The starting design was an antibody Fv directed at a HicB-like antitoxin domain-containing protein. All structures and outcomes described here are model predictions, and none has been tested experimentally.

Target: MAKYTIILEPNDPQEGYTIRVPALPGCVTYGRTKKEALARAKEAIEGFIEGLEKAGEPVPEEITPVEMDTVTV

Starting design: VH: EVQLLESGGGVVQPGGSLRLSCAASGFTKSNLASNWVRQAPGRGLEWVSAIFRSSGLTYYADSVKGRFTISRDNSKNTLYLQMNSLRAEDTAVYYCAKDKLKRYKGLVYFLMAYWGQGTLVTVSS VL: DIVMTQSPLSLPVTPGEPASISCRSSQSLLLLKGINLLDWYLQKPGQSPQLLIYLASKRASGVPDRFSGSGSGTDFTLKISRVEAEDVGVYYCMQNLEIRQTFGQGTRLEIK

This is the structural model for those sequences.
Amino acid sequence: MAKYTIILEPNDPQEGYTIRVPALPGCVTYGRTKKEALARAKEAIEGFIEGLEKAGEPVPEEITPVEMDTVTV
Amino acid sequence: EVQLLESGGGVVQPGGSLRLSCAASGFTKSNLASNWVRQAPGRGLEWVSAIFRSSGLTYYADSVKGRFTISRDNSKNTLYLQMNSLRAEDTAVYYCAKDKLKRYKGLVYFLMAYWGQGTLVTVSS
Amino acid sequence: DIVMTQSPLSLPVTPGEPASISCRSSQSLLLLKGINLLDWYLQKPGQSPQLLIYLASKRASGVPDRFSGSGSGTDFTLKISRVEAEDVGVYYCMQNLEIRQTFGQGTRLEIK
């Protein structure tokens, strides 16, 4: 049972969210609401992992949580 | 080869209930979201309900919310639609449809790519 | 709820001639640059619906290249460059932005 950090990015000028998964580059999904986006993210991550397994590719794991921070410039 | 076969349609009086089934075969894993889509005689397509394979979250069209319940039995690879409080306007051919995931420019996109033959539900006195 | 409006609803076409079907959504279906969450389906007489175009412009597997989709935001078009007898049926656009998907009313393409 693996956990994957997601990033919800509000779409602009559209309503809704795009979801990126840092540990799974190329796994992007979306939703009109946060709730819909999170629901799609679970399905998309599992589908992406199944695709890697079917291709015989290693499945990246997220051993520790990704951190978010800011830097003033 | 992916195959979907609906069953459980029939004639029922207004206020009655029916349970539709959709048997799926040819899927390597049953990881696809599943949908019900209906078509009234001589009318267009109407999406009715979906259940996500992994989360089990369910979604309904407003026209059926509170009356219809989508469910699944993963051990039997079967999708169900429990229809209660049926009305004349629920008369339709009911299709099950399963999503296929496609990737395009990084987007994981959900498509209703697999469709059954449909089962007829008639609600009449 | 996103309303999908198609025109025309009936489209008689002479074989070999082009056809064009319009679809308009009540809300923008543009997700990202070049990505619009609109799919097209064809239902041939006596058959189940089949996926024709996805993401506004991508042909599904096995779909001939005489079919093309275009448009962005709220306005979308399906074109058939040369209509053939096998193209008869009802064409539906569908928004796939919301999980609660909605179809247009359908456009019946007929050979005149």
């Amino acid at each position: 049972m693996a956990k994957y950090t997601i990033i919800l990015e509000p779409n602009d000028p559209q309503e809704g969210y795009t979801i990126r998964v840092p540990a799974l580059p190329g796994c992007v999904t979306y939703g009109r609401t946060k709730k819909e986006a999170l629901a799609r993210a679970k399905e998309a991550i599992e589908g992406f992992i199944e695709g890697l397994e079917k291709a015989g590719e290693p499945v990246p794991e997220e051993i520790t949580p990704v951190e978010m921070d800011t830097v003033t410039v | 080869e992916v195959q979907l076969l609906e069953s459980g349609g029939g004639v029922v009086q207004p206020g009655g209930s029916l349970r539709l089934s959709c048997a799926a075969s040819g899927f390597t894993k049953s990881n696809l979201a599943s949908n019900w889509v209906r078509q009234a005689p001589g009318r267009g397509l109407e999406w009715v309900s979906a259940i996500f394979r992994s989360s089990g979250l369910t979604y309904y069209a407003d026209s059926v919310k509170g009356r219809f319940t989508i469910s699944r039995d993963n051990s039997k690879n079967t999708l169900y639609l429990q229809m209660n409080s049926l009305r004349a306007e629920d008369t339709a051919v009911y299709y099950c449809a399963k999503d296929k995931l496609k990737r395009y420019k990084g987007l994981v996109y959900f498509l209703m790519a697999y469709w059954g033959q449909g089962t007829l539900v008639t609600v009449s006195s | 709820d996103i309303v999908m409006t198609q025109s025309p609803l009936s489209l008689p076409v002479t074989p070999g001639e082009p056809a064009s079907i319009s679809c308009r959504s009540s809300q923008s279906l543009l997700l990202l640059k070049g990505i619009n969450l609109l799919d097209w389906y064809l239902q041939k007489p006596g058959q189940s619906p089949q996926l024709l175009i996805y993401l506004a412009s991508k042909r599904a597997s096995g779909v001939p290249d005489r079919f093309s989709g275009s448009g962005s935001g709220t306005d979308f078009t399906l074109k058939i460059s040369r209509v053939e007898a096998e193209d008869v049926g009802v064409y539906y656009c569908m928004q796939n932005l919301e999980i609660r998907q909605t179809f247009g009313q359908g456009t019946r393409l007929e050979i005149k």

Residues are numbered sequentially along each chain. CDR-H2 lay against the target helix around Glu43, while CDR-H3 formed backbone hydrogen bonds with target Val28 and reached the adjoining strand at Thr29 and Tyr30. The VL loops covered target Gln14, Tyr30, Arg32, Glu36 and Arg40.

## Design 1

VH S54R/VL L37S was predicted to weaken binding, and no reliable pose emerged. VH Ser54 had hydrogen-bonded to target Glu43 and Glu46, and VL Leu37 had touched target Tyr30. Crowding by arginine or loss of the leucine contact could be responsible.

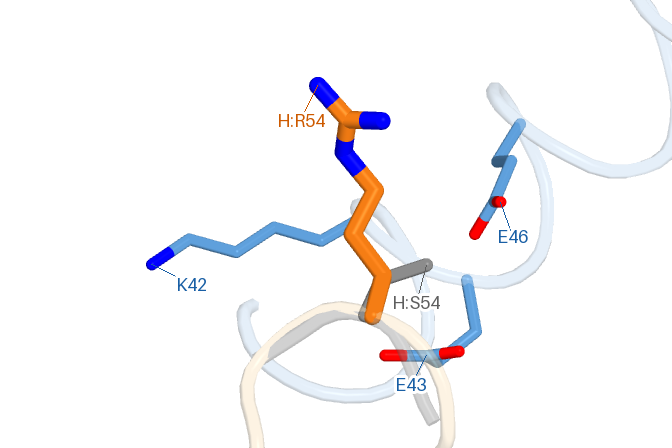
VH S54R beside target Lys42, Glu43 and Glu46, with the old side chain gray, the new one orange and target residues blue. Each close-up shows one of several predicted models, with close polar atoms joined by dashes; only those that persist from model to model count as bonds in the text.

## Design 2

VH F110R/VL E98N greatly reduced predicted binding, leaving the pose uncertain. VH Phe110 had rested against target Arg40 and Glu43, and VL Glu98 against target Arg32. Adding positive charge and removing negative charge near these arginines may have been unfavorable.

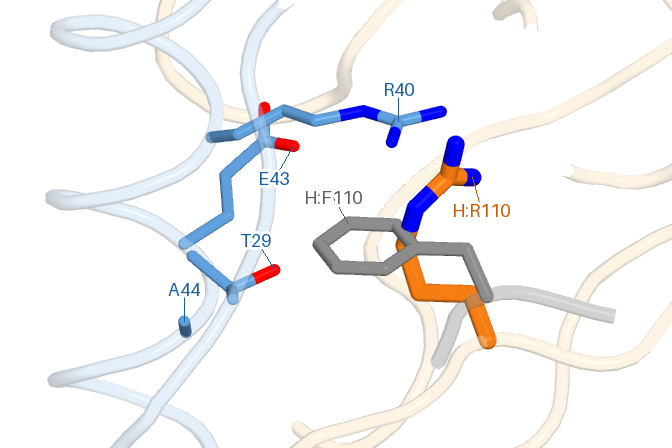
VH F110R with target Thr29, Arg40, Glu43 and Ala44.

## Design 3

VH F52S/S55Y/L57Y ranked lower and could not be placed reliably. Phe52 and Leu57 had covered target Ala39, and Ser55 had hydrogen-bonded to target Glu43. Redistributing bulk along CDR-H2 may have spoiled its fit to the helix.

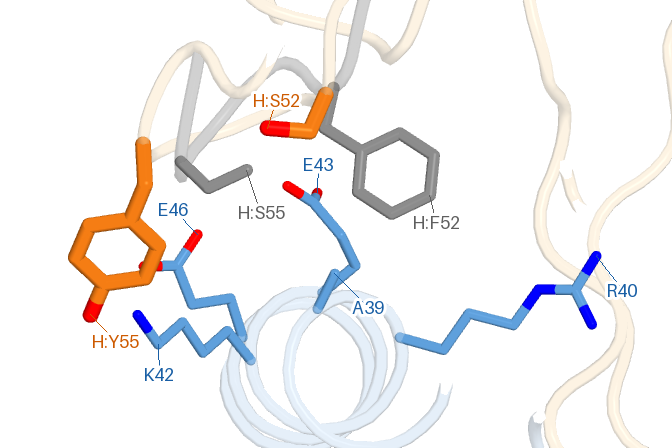
VH F52S/S55Y with target Ala39, Arg40, Lys42, Glu43 and Glu46.

## Design 4

VH K29R left predicted binding essentially unchanged and was not retained. Lysine had contacted target Glu50 and formed a salt bridge with Glu53, whereas arginine hydrogen-bonded to the target Gly47 backbone. These interactions may have been of similar value.

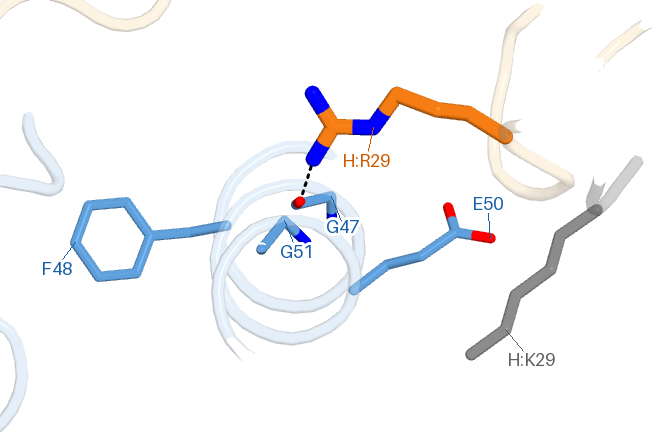
VH K29R near target Gly47, Phe48 and Glu50, with the old binder overlaid on the new pose.

## Design 5

VL L30V underperformed in silico and gave no dependable pose. Leu30 had only grazed target Gln14, so its contacts did not explain the result.

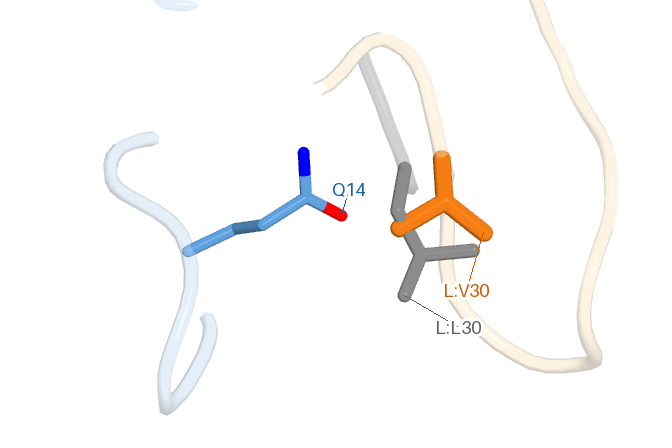
VL L30V with target Gln14.

## Design 6

VL N96D/E98Q/I99R was predicted to be harmful, with the pose unresolved. Asn96 and Ile99 had made backbone hydrogen bonds to target Tyr30 and Glu36, respectively, and Glu98 had adjoined target Arg32. The rearranged charges may have suited this arginine-rich patch poorly.

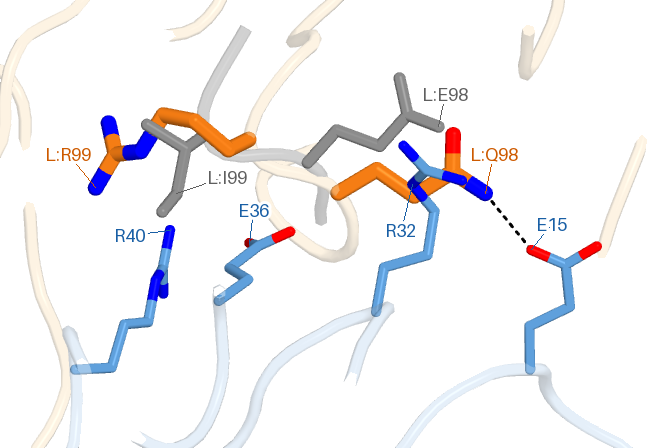
VL E98Q/I99R with target Arg32, Glu36 and Arg40.

## Design 7

VH S54V/VL L32P improved predicted binding and became the parent sequence. VH Val54 gave up serine's side-chain hydrogen bonds but kept the backbone bond to target Glu43, fitting against Lys42, Glu43 and Glu46, plausibly along their aliphatic portions. VL Leu32 had merely brushed target Thr18, whereas proline met Asn11 and may have stiffened CDR-L1. Neither mutation was tested alone.

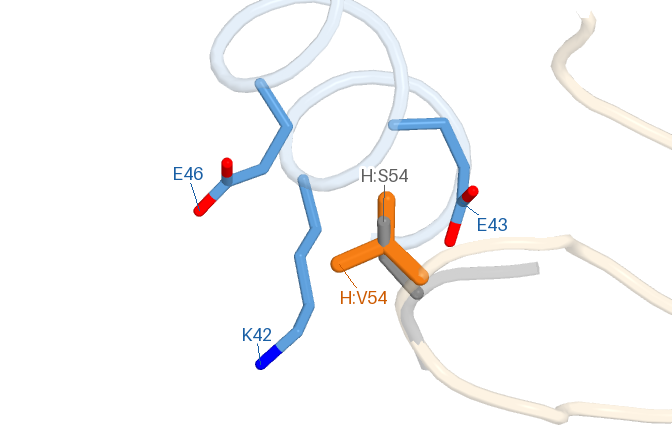
VH S54V with target Lys42, Glu43 and Glu46.

## Design 8

VL I99A was predicted to weaken binding sharply, and no credible pose was found. Ile99 had contacted target Glu36 and made a backbone hydrogen bond to it. Alanine retains the backbone groups, so the lost side-chain bulk probably mattered.

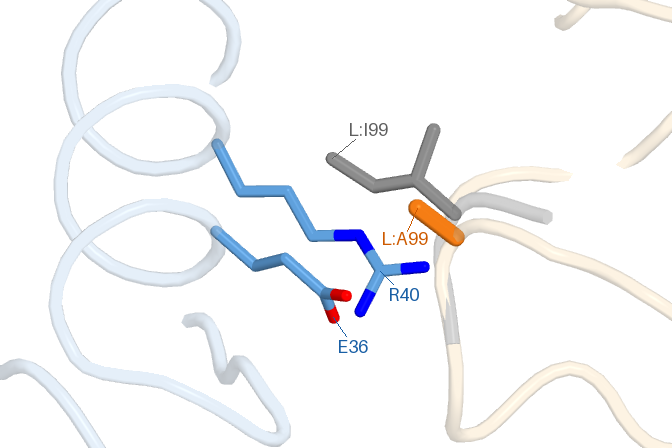
VL I99A with target Glu36 and Arg40.

## Design 9

VH R53N/VL I99Y ranked far lower, without a trustworthy pose. Asparagine could not reproduce the salt bridge from VH Arg53 to target Glu50, and tyrosine may have fitted poorly where VL Ile99 had met target Glu36. Either could account for the decline.

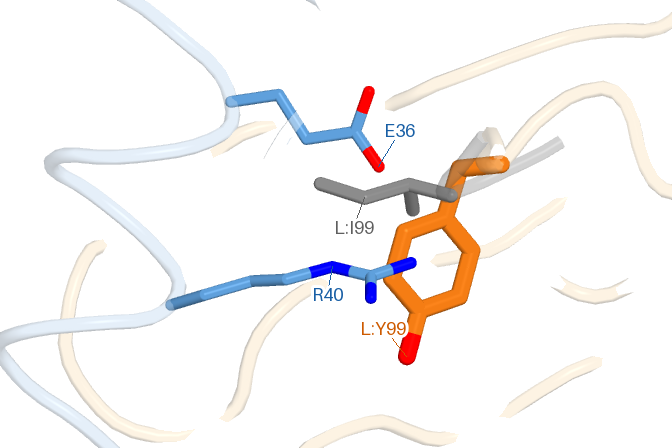
VL I99Y with target Glu36 and Arg40.

## Design 10

VH F52I was predicted to be very harmful and left the placement uncertain. Phe52 had spanned target Ala39, Arg40 and Glu43. Since isoleucine is also hydrophobic, the broad, flat ring appeared to matter more than hydrophobicity alone.

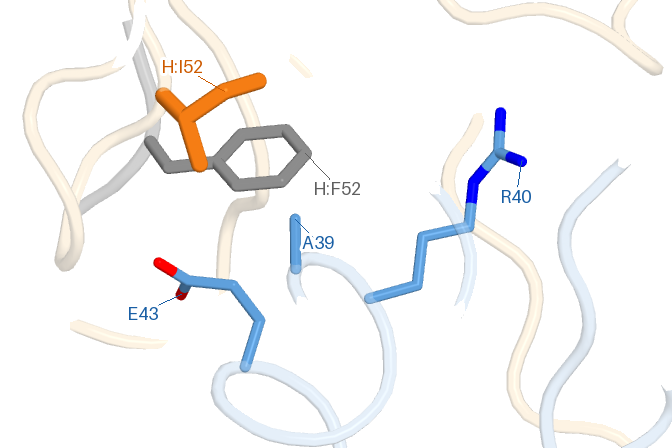
VH F52I with target Ala39, Arg40 and Glu43.

## Design 11

VL L31Y reduced predicted binding. Tyrosine kept leucine's contact with target Tyr30 and added a hydrogen bond to Thr18. However, the VH Arg53 salt bridge and the backbone bond from VH Gly106 to target Val28 disappeared, suggesting that the larger ring shifted the Fv.

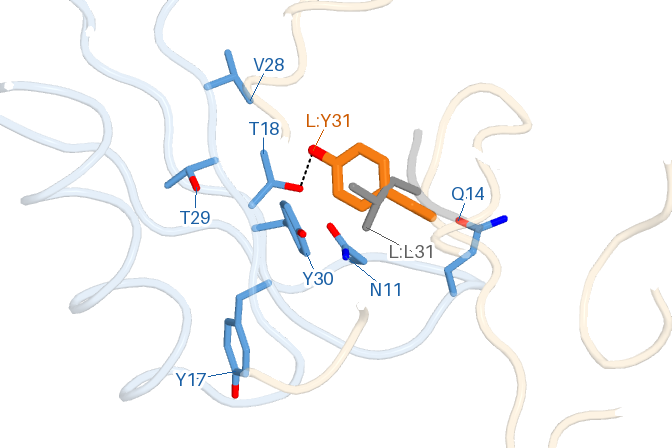
VL L31Y with target Asn11, Gln14, Thr18 and Tyr30.

## Design 12

VH Y59H/VL L97P underperformed the parent sequence in silico. VH His59 lost tyrosine's marginal contact with target Ala39, while VL Pro97 preserved leucine's contacts with target Arg32 and Arg40. The salt bridge from VL Glu98 to target Arg32 was lost, perhaps because proline reshaped CDR-L3.

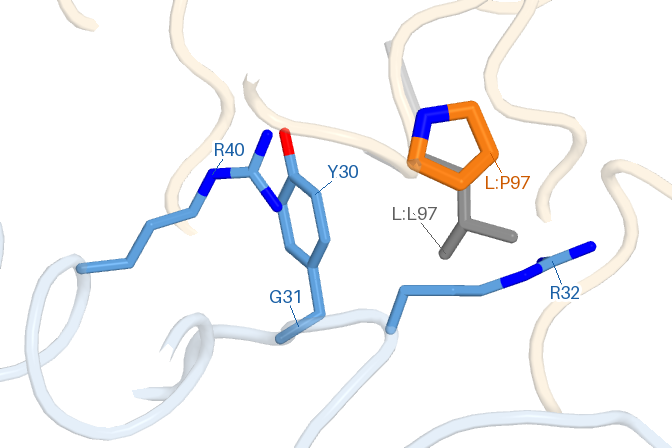
VL L97P with target Tyr30, Arg32 and Arg40.

## Design 13

VL L31I was predicted to strengthen binding and was carried forward. Like leucine, isoleucine lay against target Tyr30, but VL Pro32 now reached target Gln14 and VL Leu97 reached Tyr30, although VH Leu107 lost some contact. A compact, β-branched side chain may have seated the VL loops better than leucine or tyrosine.

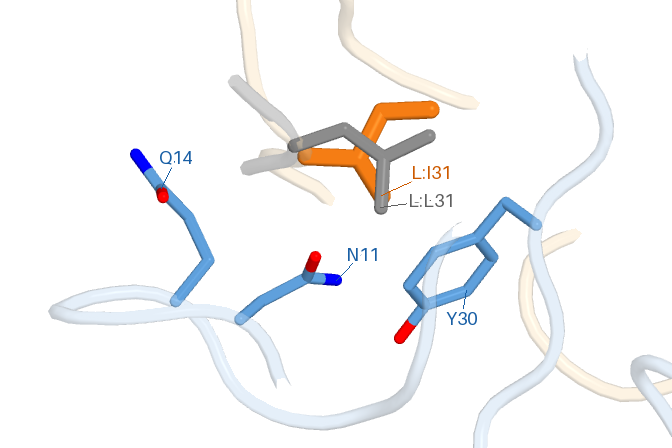
VL L31I with target Asn11, Gln14 and Tyr30.

## Design 14

VH L32R ranked much lower. Leucine had made no persistent target contact, whereas arginine lay along the helix and formed salt bridges with target Glu46 and Glu50. The cost of burying charge, or the accompanying loss of VL contacts with target Gln14 and Tyr30, may have outweighed these gains.

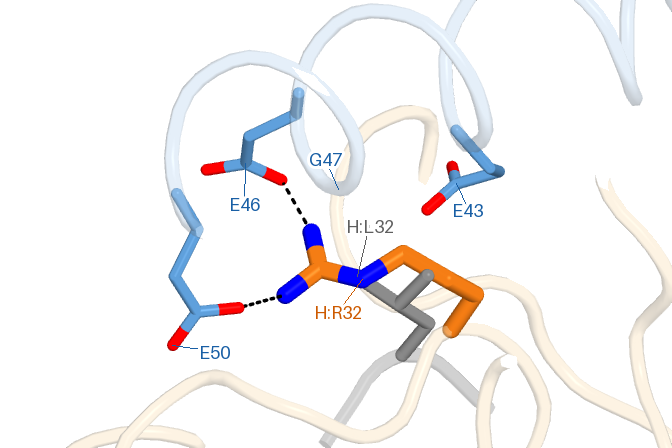
VH L32R with target Glu43, Glu46, Gly47 and Glu50.

## Design 15

With VH L101T/G106L and VL L30Q, predicted binding was strongly reduced. VH Thr101 lost leucine's contact with target Gly47. VH Leu106 kept the backbone bond to target Val28 and added side-chain contact, and VL Gln30 still met target Gln14. Uncovering the helix or straining a glycine turn were possible causes.

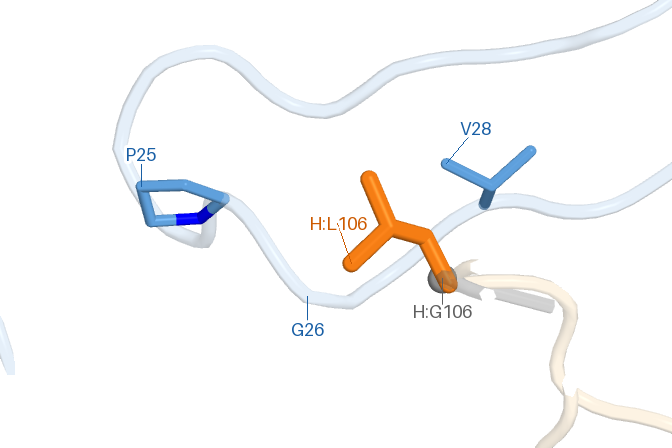
VH G106L with target Pro25, Gly26 and Val28.

## Design 16

VL L97I outperformed the parent sequence in silico and replaced it. Both residues contacted target Tyr30 and made a backbone hydrogen bond to Arg40, so the contacts left the gain unexplained.

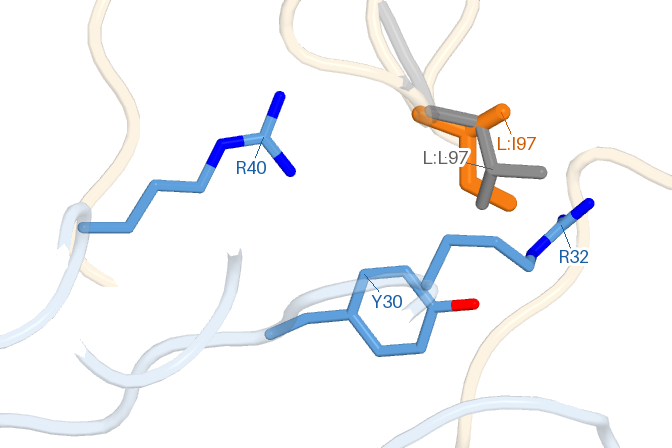
VL L97I with target Tyr30, Arg32 and Arg40.

## Design 17

VH V108I/Y109L and VL N96S were together predicted to be helpful and were retained. VH Ile108 kept valine's contacts with target Cys27, Val28 and Ala44 and also reached Thr29, possibly filling the space between strand and helix better. VH position 109 had no lasting contact before or after. VL Ser96 kept only the backbone component of asparagine's hydrogen bonding to target Arg40. Individual contributions were not resolved.

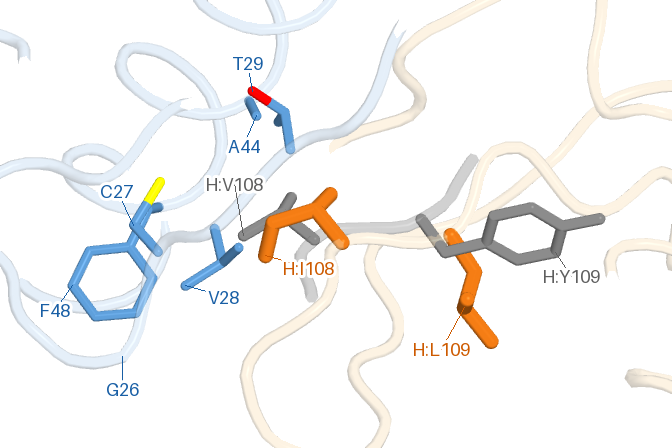
VH V108I/Y109L with target Cys27, Val28, Thr29 and Ala44.

## Design 18

VH L107A was predicted to weaken binding substantially. Leucine had rested on target Thr29, whereas alanine scarcely reached Val28. The VH Gly106 backbone bond and VH Arg53 salt bridge were also lost, suggesting that leucine helped hold CDR-H3 in register.

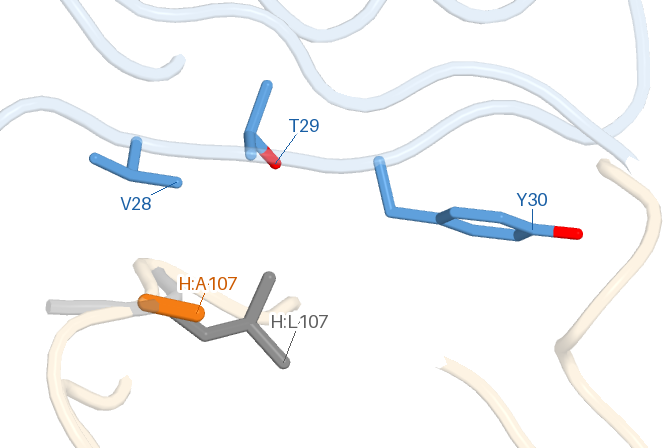
VH L107A with target Val28, Thr29 and Tyr30.

## Final design

Design 17 was the best overall, carrying VH S54V/V108I/Y109L and VL L31I/L32P/N96S/L97I. It ranked far higher than the starting design, and its interface was predicted with confidence.

Final sequence: VH: EVQLLESGGGVVQPGGSLRLSCAASGFTKSNLASNWVRQAPGRGLEWVSAIFRVSGLTYYADSVKGRFTISRDNSKNTLYLQMNSLRAEDTAVYYCAKDKLKRYKGLILFLMAYWGQGTLVTVSS VL: DIVMTQSPLSLPVTPGEPASISCRSSQSLLIPKGINLLDWYLQKPGQSPQLLIYLASKRASGVPDRFSGSGSGTDFTLKISRVEAEDVGVYYCMQSIEIRQTFGQGTRLEIK

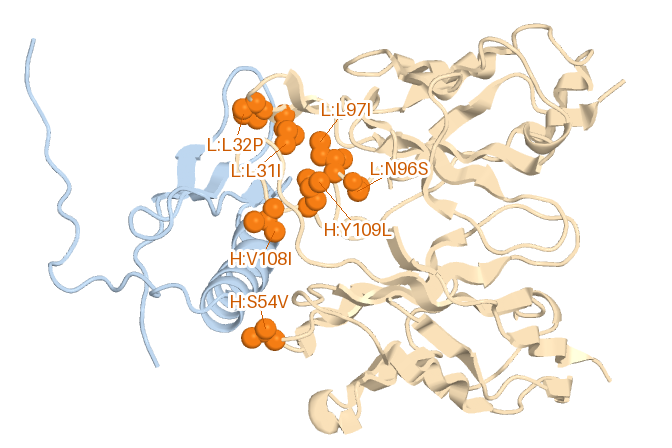
The final complex, with the target pale blue, the binder pale orange and side chains differing from the start as orange spheres.

## What the predictions favor

On the target helix, the predictions favored an aromatic ring at VH 52 over Ala39, Arg40 and Glu43. The best design supported it with Arg53 paired to target Glu50, compact Val54 and Ser55 at Glu43, Leu101 over Gly47 and Phe110 against Arg40, all from VH.

Along target Cys27 to Thr29, they favored backbone hydrogen bonds from VH Gly106 and Ile108, with aliphatic bulk at VH 107. Isoleucine was preferred at VL 31 and 97 around target Tyr30, and at VL 99 against Glu36 and Arg40. Leucine was preferred to valine at VL 30, near target Gln14.

The predictions argued against shortening VH Leu107 or VL Ile99, removing the VH Phe52 ring, and introducing tyrosine at VL 31 or arginine at VH 32. Although the target surface is highly charged, new salt bridges or hydrogen bonds did not ensure better predicted binding, and the gains came mostly with modest changes in nonpolar shape.